# Editing a nanobody against a bacterial SHSP domain-containing protein

The target, an SHSP domain-containing protein from bacteria: MRGDPLWWMWAEACEMLRRAERLERHFFVPAAAREQSGWEPPVDVLEANGRIAITVALPGVRREDVGLGIEDDVLVITGERRPPRGLATARLVRMEIPFGRFVRRIRLPPGSWRLLHTEYADGCLSIVMERL

The starting nanobody, numbered sequentially rather than by an antibody scheme: DVQLQASGGGSVQAGGSLRLSCVASQNISGWINLGWYRQVPGSQRERVALIFAGEPEYAGSVEGRFTISRDNAKNSIYLQMNNLKPEDSAVYYCRAKSPGTYWGQGTQVTVSS

Predicted structure:
Amino acid sequence: MRGDPLWWMWAEACEMLRRAERLERHFFVPAAAREQSGWEPPVDVLEANGRIAITVALPGVRREDVGLGIEDDVLVITGERRPPRGLATARLVRMEIPFGRFVRRIRLPPGSWRLLHTEYADGCLSIVMERL
Amino acid sequence: DVQLQASGGGSVQAGGSLRLSCVASQNISGWINLGWYRQVPGSQRERVALIFAGEPEYAGSVEGRFTISRDNAKNSIYLQMNNLKPEDSAVYYCRAKSPGTYWGQGTQVTVSS
């Protein structure tokens, strides 16, 4: 076991990962870099019978922090997911749900569309567009 | 650029009523996030009422007394404030999030006991 070069490489890789994790916790992320790395919510888009149904996954996002608009035939969903509570006092084990500013752009098919319905429930924004 | 013009503030006695108005410079019919916030000097701006995706929400301190509404034909957002209390005194701001965030310039509400 002691003479196995694979064991040495594995032990070294594990220590490098631990060291990198500690350094990340001790450094500030610049505001400009955080803005550039804004996240995109996942979406489902379905079309039928002259309607488009869009579902946007916004887990833990407050209604007051969500915006919706149309820019040049592009539906734009914007907002911010606030950081998890207790982040400053906890050991980070895994963080896969993004936080901070988000923007999602969805190009509408050619034609004129109007907003027929919206709903916000179960951490999802639901949007129905109708062709004019 | 979107402009919001808030009005309707003033001085009233406790128990009185006021109606705040906010007129947008653009058509608001497609906007889903409209609200009223207030700020007392030395405090953070706090949400009072919100219309989001057609559903109104209220801060607990104003529920049952305040009603938020919209009139898309007039590009306007309203806050009807009934049974006003001295602790409701603040500068009130309308806000729209569409996809940018836009604020009105505020209107003072003063409730005397």

All structures and binding outcomes here are computer predictions, not measurements.

## 1. I32P

The CDR1 edit I32P left predicted binding essentially unchanged. Isoleucine had rested against target L68 and T118. Proline kept only L68, while binder F52 gained a contact with target L125. The starting design remained the running best.

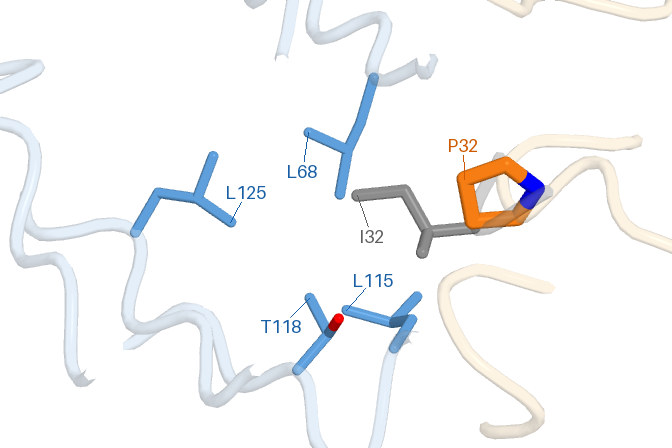
I32P near target L68, T118 and L125, with the old side chain gray, the new one orange and target residues blue. The close-ups each come from a single predicted structure, whose polar contacts are dashed; only those that persist from model to model count as bonds in the text.

## 2. N33Y+A53F+R95H

N33Y+A53F+R95H, one edit in each CDR, was strongly disfavored by the calculation. Binder N33 had hydrogen-bonded to the target backbone at R63, E64 and V66, and binder R95 at E64, while binder A53 touched target T118 and E119. The bulky rings may have disrupted this arrangement, but the mutant could not be placed reliably.

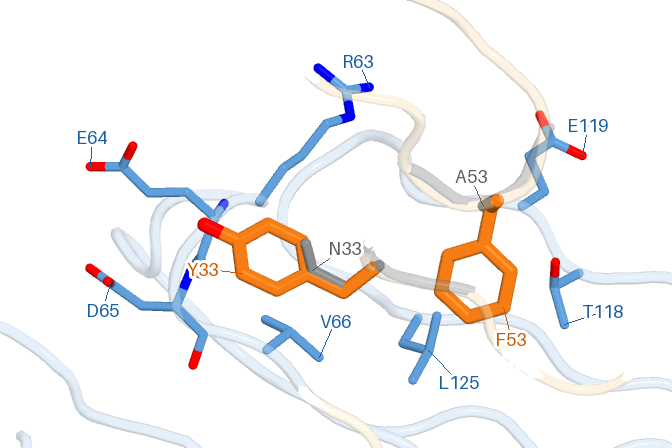
A53F and N33Y laid onto the earlier pose, near target R63, E64, V66 and T118.

## 3. K97F

In CDR3, K97F was predicted to impair binding. Lysine had lain along target D65, V66 and G67. No dependable pose emerged, but a flexible, positive side chain plausibly suited the acidic neighborhood better than a rigid ring.

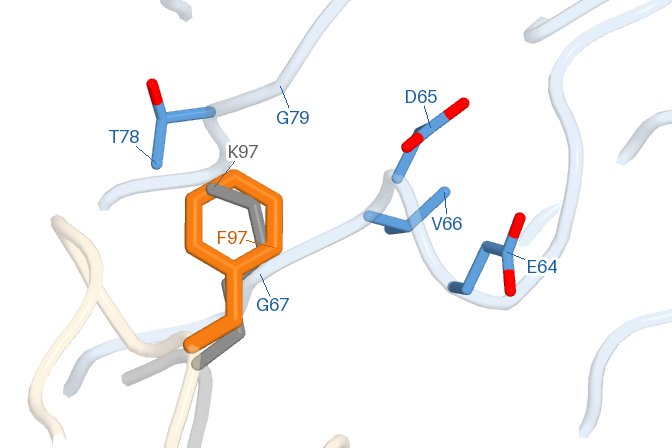
K97F beside target D65, V66 and G67.

## 4. G30S+R95K+S98N

Predicted binding was about the same with G30S+R95K+S98N. In CDR1, serine made firmer contact with target L115 than glycine had. In CDR3, lysine lost arginine's hydrogen bond to the target E64 backbone, and N98 only grazed the surface. A small gain and loss may have cancelled.

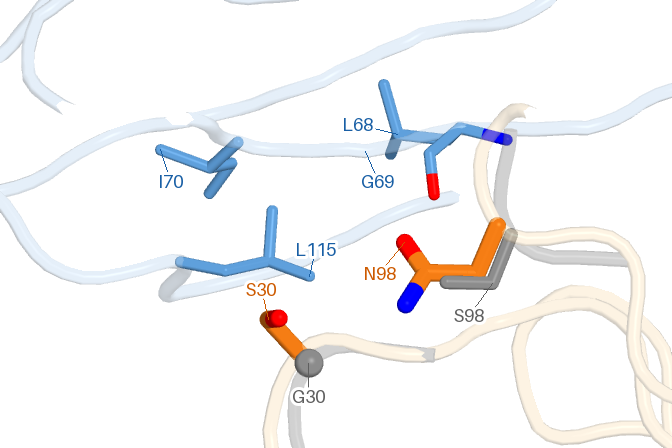
G30S and S98N near target L68, G69 and L115.

## 5. N33G

With N33G, predicted affinity decreased sharply. Glycine removed the CDR1 amide that had bonded to the backbone of target R63, E64 and V66, and the binding mode became uncertain. This single edit suggested that those hydrogen bonds anchored the nanobody, although added loop flexibility could also have contributed.

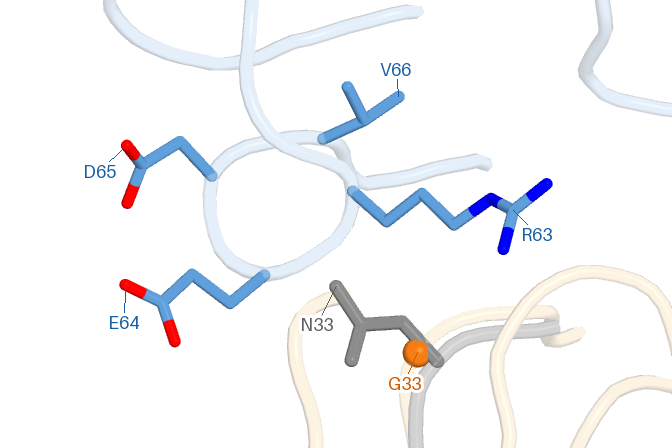
N33G beside target R63, E64 and V66.

## 6. L50V+F52W+R95I

L50V+F52W+R95I was computed to be highly unfavorable. In CDR2, L50 had contacted target R63 and E64, and F52 had nestled against target R63, V66 and Y120. Both changed size, while isoleucine at binder position 95 could offer no side-chain hydrogen bond. Without a trustworthy pose, these effects could not be separated.

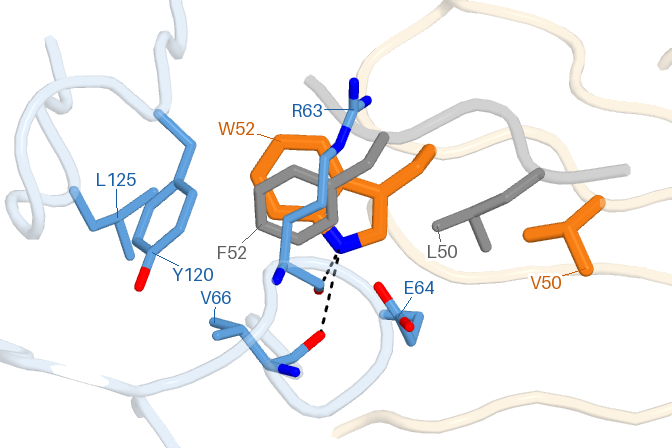
F52W and L50V near target R63, E64, V66 and Y120.

## 7. F52D

The calculation disfavored F52D. The CDR2 phenyl ring had covered target R63, V66 and Y120, and the mutant had no well-defined pose. Aspartate might in principle pair with the arginine, but a short, charged group was probably a poor match for the valine and tyrosine.

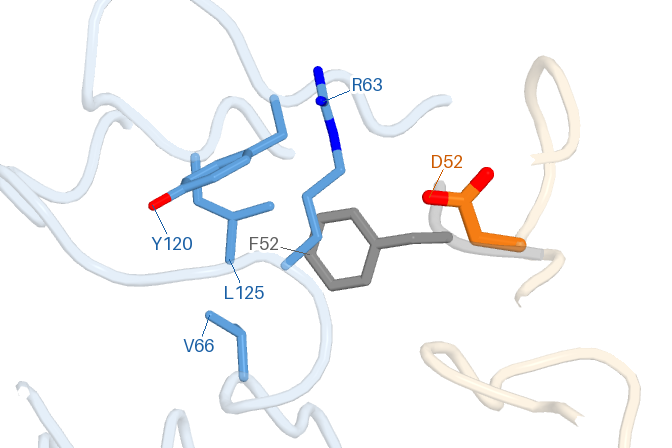
F52D overlaid on the earlier pose, with target R63, V66 and Y120.

## 8. F52Q+A53S+P99S

F52Q+A53S+P99S made no appreciable difference to predicted binding. In CDR2, Q52 lost the ring's contacts with target V66 and Y120 but made a backbone hydrogen bond with target R63, and S53 hydrogen-bonded to target T118. In CDR3, serine gave up proline's packing against target G69 and V76 and its backbone bond to T78. The new polar contacts may have offset these losses.

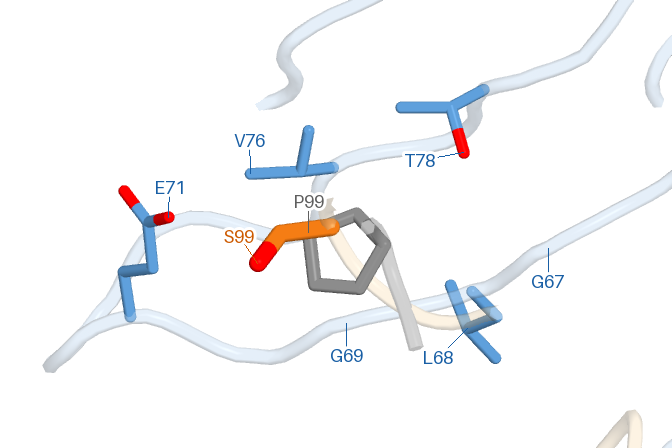
P99S near target G69, E71, V76 and T78.

## 9. L50Q+K97Y+S98K

Predicted binding was greatly reduced by L50Q+K97Y+S98K. Binder L50 and K97 had together lined the target stretch from R63 to G67, whereas binder S98 only brushed target L68. The mutant's placement was unresolved. A ring at position 97 had already been disfavored alone, making it a plausible contributor.

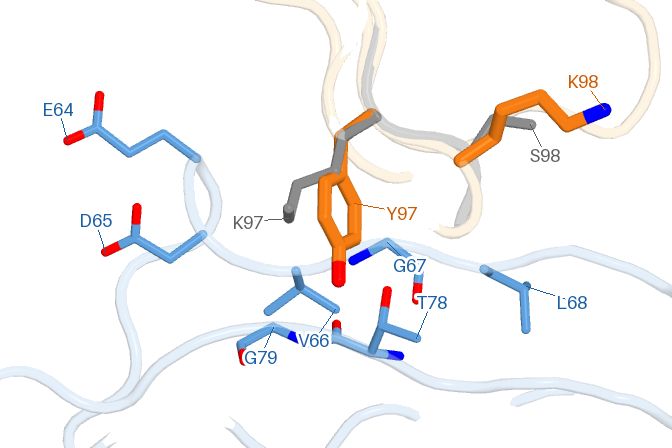
K97Y and S98K laid onto the earlier pose, beside target D65 through L68.

## 10. G30N+A53I+E55T

G30N+A53I+E55T was predicted to improve binding, and this mutant became the running best. In CDR1, N30 settled against target I70 and L115, where glycine had hardly engaged the surface. In CDR2, I53 kept alanine's contacts with target T118 and E119 and added Y120. Binder position 55 had no persistent contact before or after. Fuller coverage of the target strands was a likely explanation, though no edit could be credited alone.

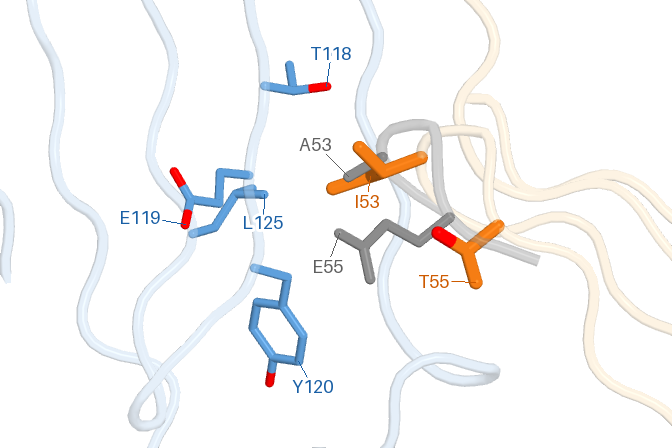
A53I and E55T, with target T118, E119 and Y120.

## 11. N33K+I53Y+K97R

Predicted affinity decreased steeply with N33K+I53Y+K97R. The edits replaced the binder amide that bonded to the target backbone, the isoleucine against target T118 through Y120, and the lysine along target D65 through G67. All three replacements were larger, so crowding was possible, but there was no reliable structure to confirm it.

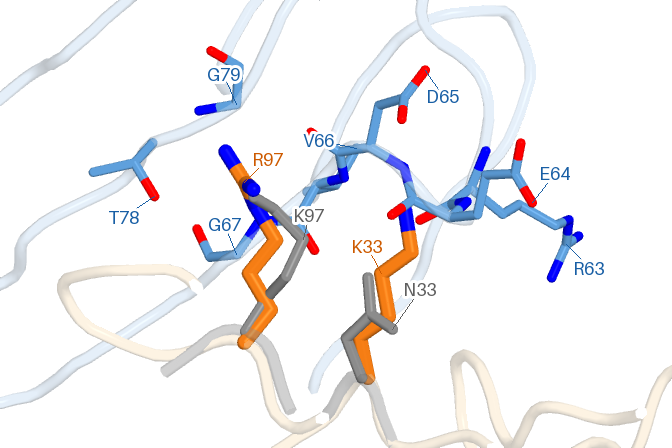
K97R and N33K superimposed on the earlier pose, near target R63 through G67.

## 12. L34V+I53A+K97V

The calculation strongly disfavored L34V+I53A+K97V. Binder L34, in CDR1, had made no lasting target contact, while the other edits shortened side chains that had reached target Y120 and D65. Lost reach may have mattered, although the mutant's own contacts could not be established.

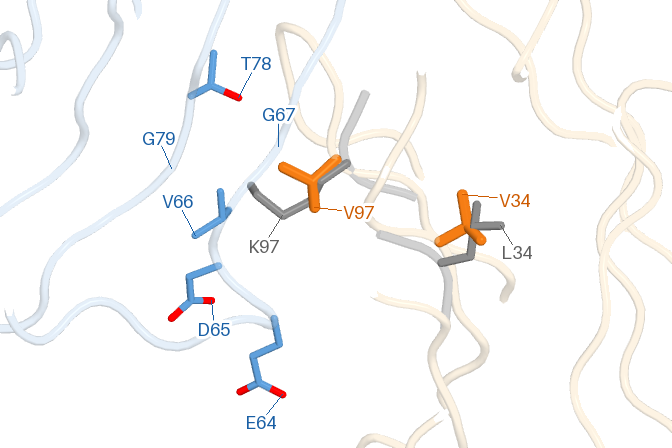
K97V and L34V, with target D65, V66 and G67.

## 13. I53V

I53V was predicted to impair binding severely. Valine, one carbon shorter, still touched target T118 and E119 but no longer reached Y120. A new contact between binder I32 and target L125 did not compensate. Reaching Y120 therefore seemed important in this background, even though alanine and serine had served in earlier ones.

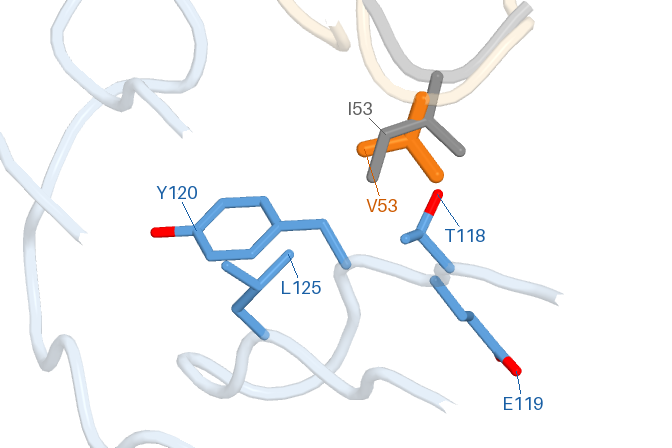
I53V beside target T118, E119 and Y120.

## 14. L50I+R95G+K97R

L50I+R95G+K97R was computed to be very unfavorable. Binder R97 formed a salt bridge with target D65 and a hydrogen bond to the E64 backbone, and binder I50 added contact with target R63. However, glycine erased the bond from binder R95 to target E64, and packing was lost at target G67, T78 and L115. The losses apparently outweighed even a new salt bridge.

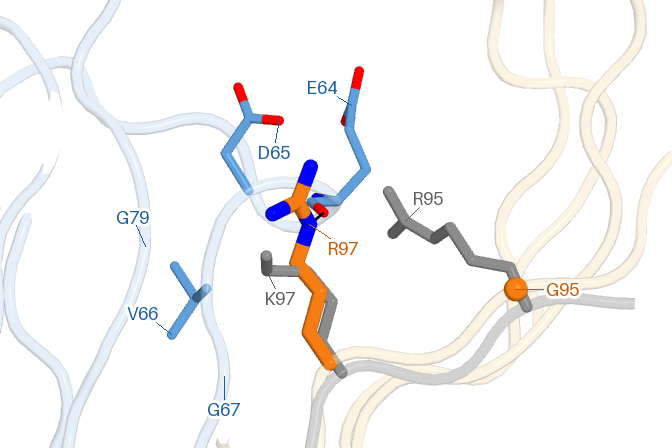
K97R and R95G near target E64, D65 and V66.

## 15. F52L

F52L reduced predicted binding. Leucine touched target R63 and E64 and made a backbone hydrogen bond with R63, but left V66 and Y120. Binder L50 and R95 also lost their hold on target E64, despite added packing by binder I32 and I53. Since glutamine had been tolerated here in combination, this wider rearrangement may have mattered as much as losing the ring.

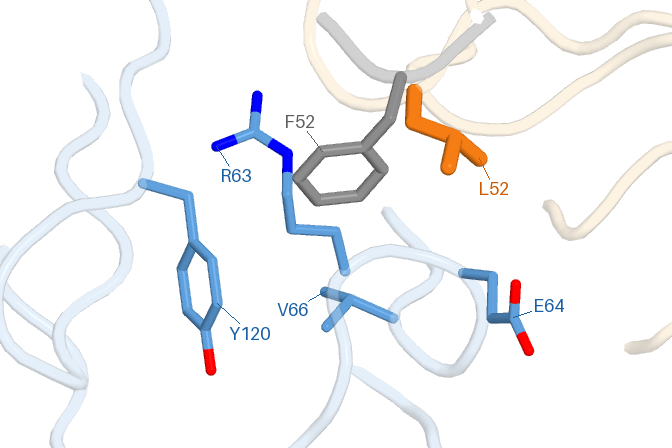
F52L among target R63, E64, V66 and Y120.

## 16. P99A

Predicted affinity increased with P99A, which was carried into the running best. Proline had contacted target L68, G69, V76 and T78, whereas alanine touched E71 and V76. The backbone hydrogen bond to target T78 passed from binder residue 99 to S98. Removing the proline ring may have let CDR3 settle differently against the strand. Serine had brought no such gain, but it was more polar and came with other edits.

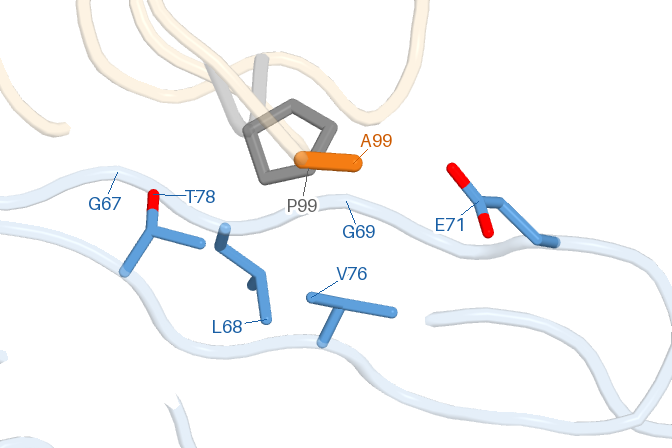
P99A near target G69, E71, V76 and T78.

## 17. K97H

K97H was heavily disfavored by the calculation. Histidine kept lysine's contacts with target D65 and V66, added G67 and hydrogen-bonded to T78, so the contacts did not explain the result. One possibility was that a mostly neutral ring could not replace a flexible positive charge near target D65.

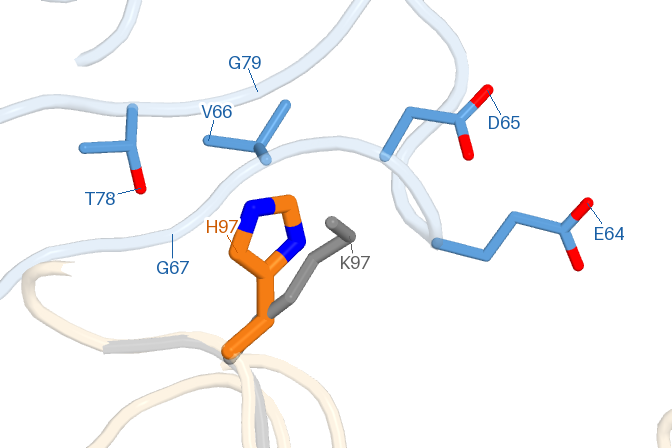
K97H beside target D65, V66, G67 and T78.

## 18. L50F

With L50F, predicted binding was effectively unchanged. The CDR2 phenylalanine kept leucine's contact with target E64 and added R63, while binder framework residue R47 gained packing against target E64. The extra contact brought no evident benefit, and the edit was not kept.

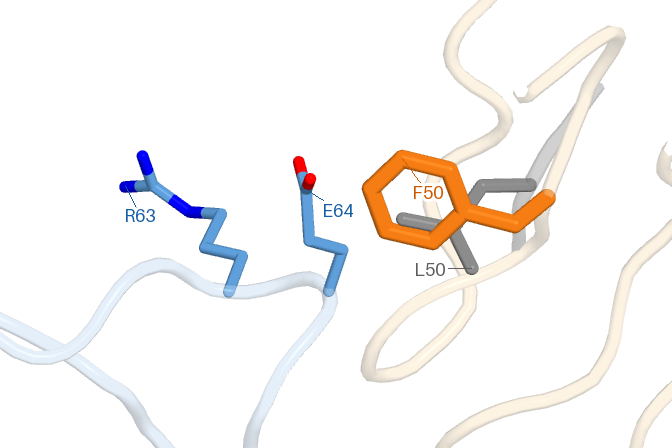
L50F beside target R63 and E64.

## The final design and what the predictions favor

The best design was mutant 16, carrying G30N+A53I+E55T+P99A. Its predicted binding was greatly improved over the start, with moderate confidence in the modelled interface.

Its sequence: DVQLQASGGGSVQAGGSLRLSCVASQNISNWINLGWYRQVPGSQRERVALIFIGTPEYAGSVEGRFTISRDNAKNSIYLQMNNLKPEDSAVYYCRAKSAGTYWGQGTQVTVSS

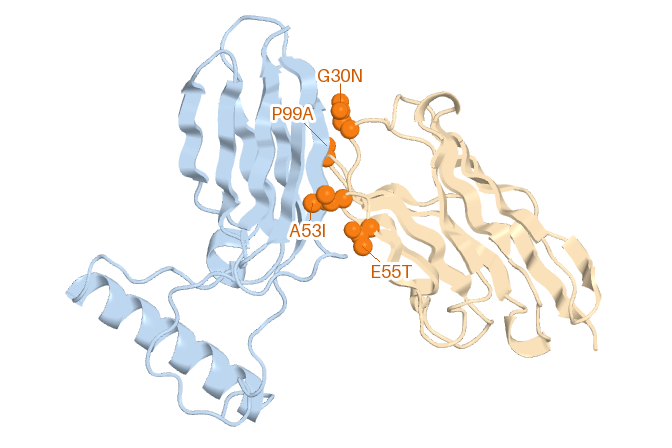
The final complex, with the target pale blue, the binder pale orange and side chains that differ from the start as orange spheres.

The predictions favor a polar grip on the target's R63 to V66 segment. Binder N33 and R95 hydrogen-bond to its backbone, while binder R47 and E57, never edited, form salt bridges with target E64 and R63, respectively. Lysine is preferred at binder position 97, beside target D65, as every mutant that replaced it was disfavored.

Along the target strands, the predictions favor closely fitted hydrophobic side chains: binder F52 against target V66 and Y120, binder I53 long enough to reach Y120, and a small alanine at binder position 99 beside target V76. Binder N30 adds contact with target I70 and L115, though its contribution was never isolated. Binder positions 32 and 50 each tolerated a substitution.

The calculations argue against removing the binder's amide at 33, placing a ring at 97, trimming isoleucine to valine at 53, or using aspartate or leucine at 52. They also caution against judging an edit by its new contacts alone, since several disfavored mutants gained some.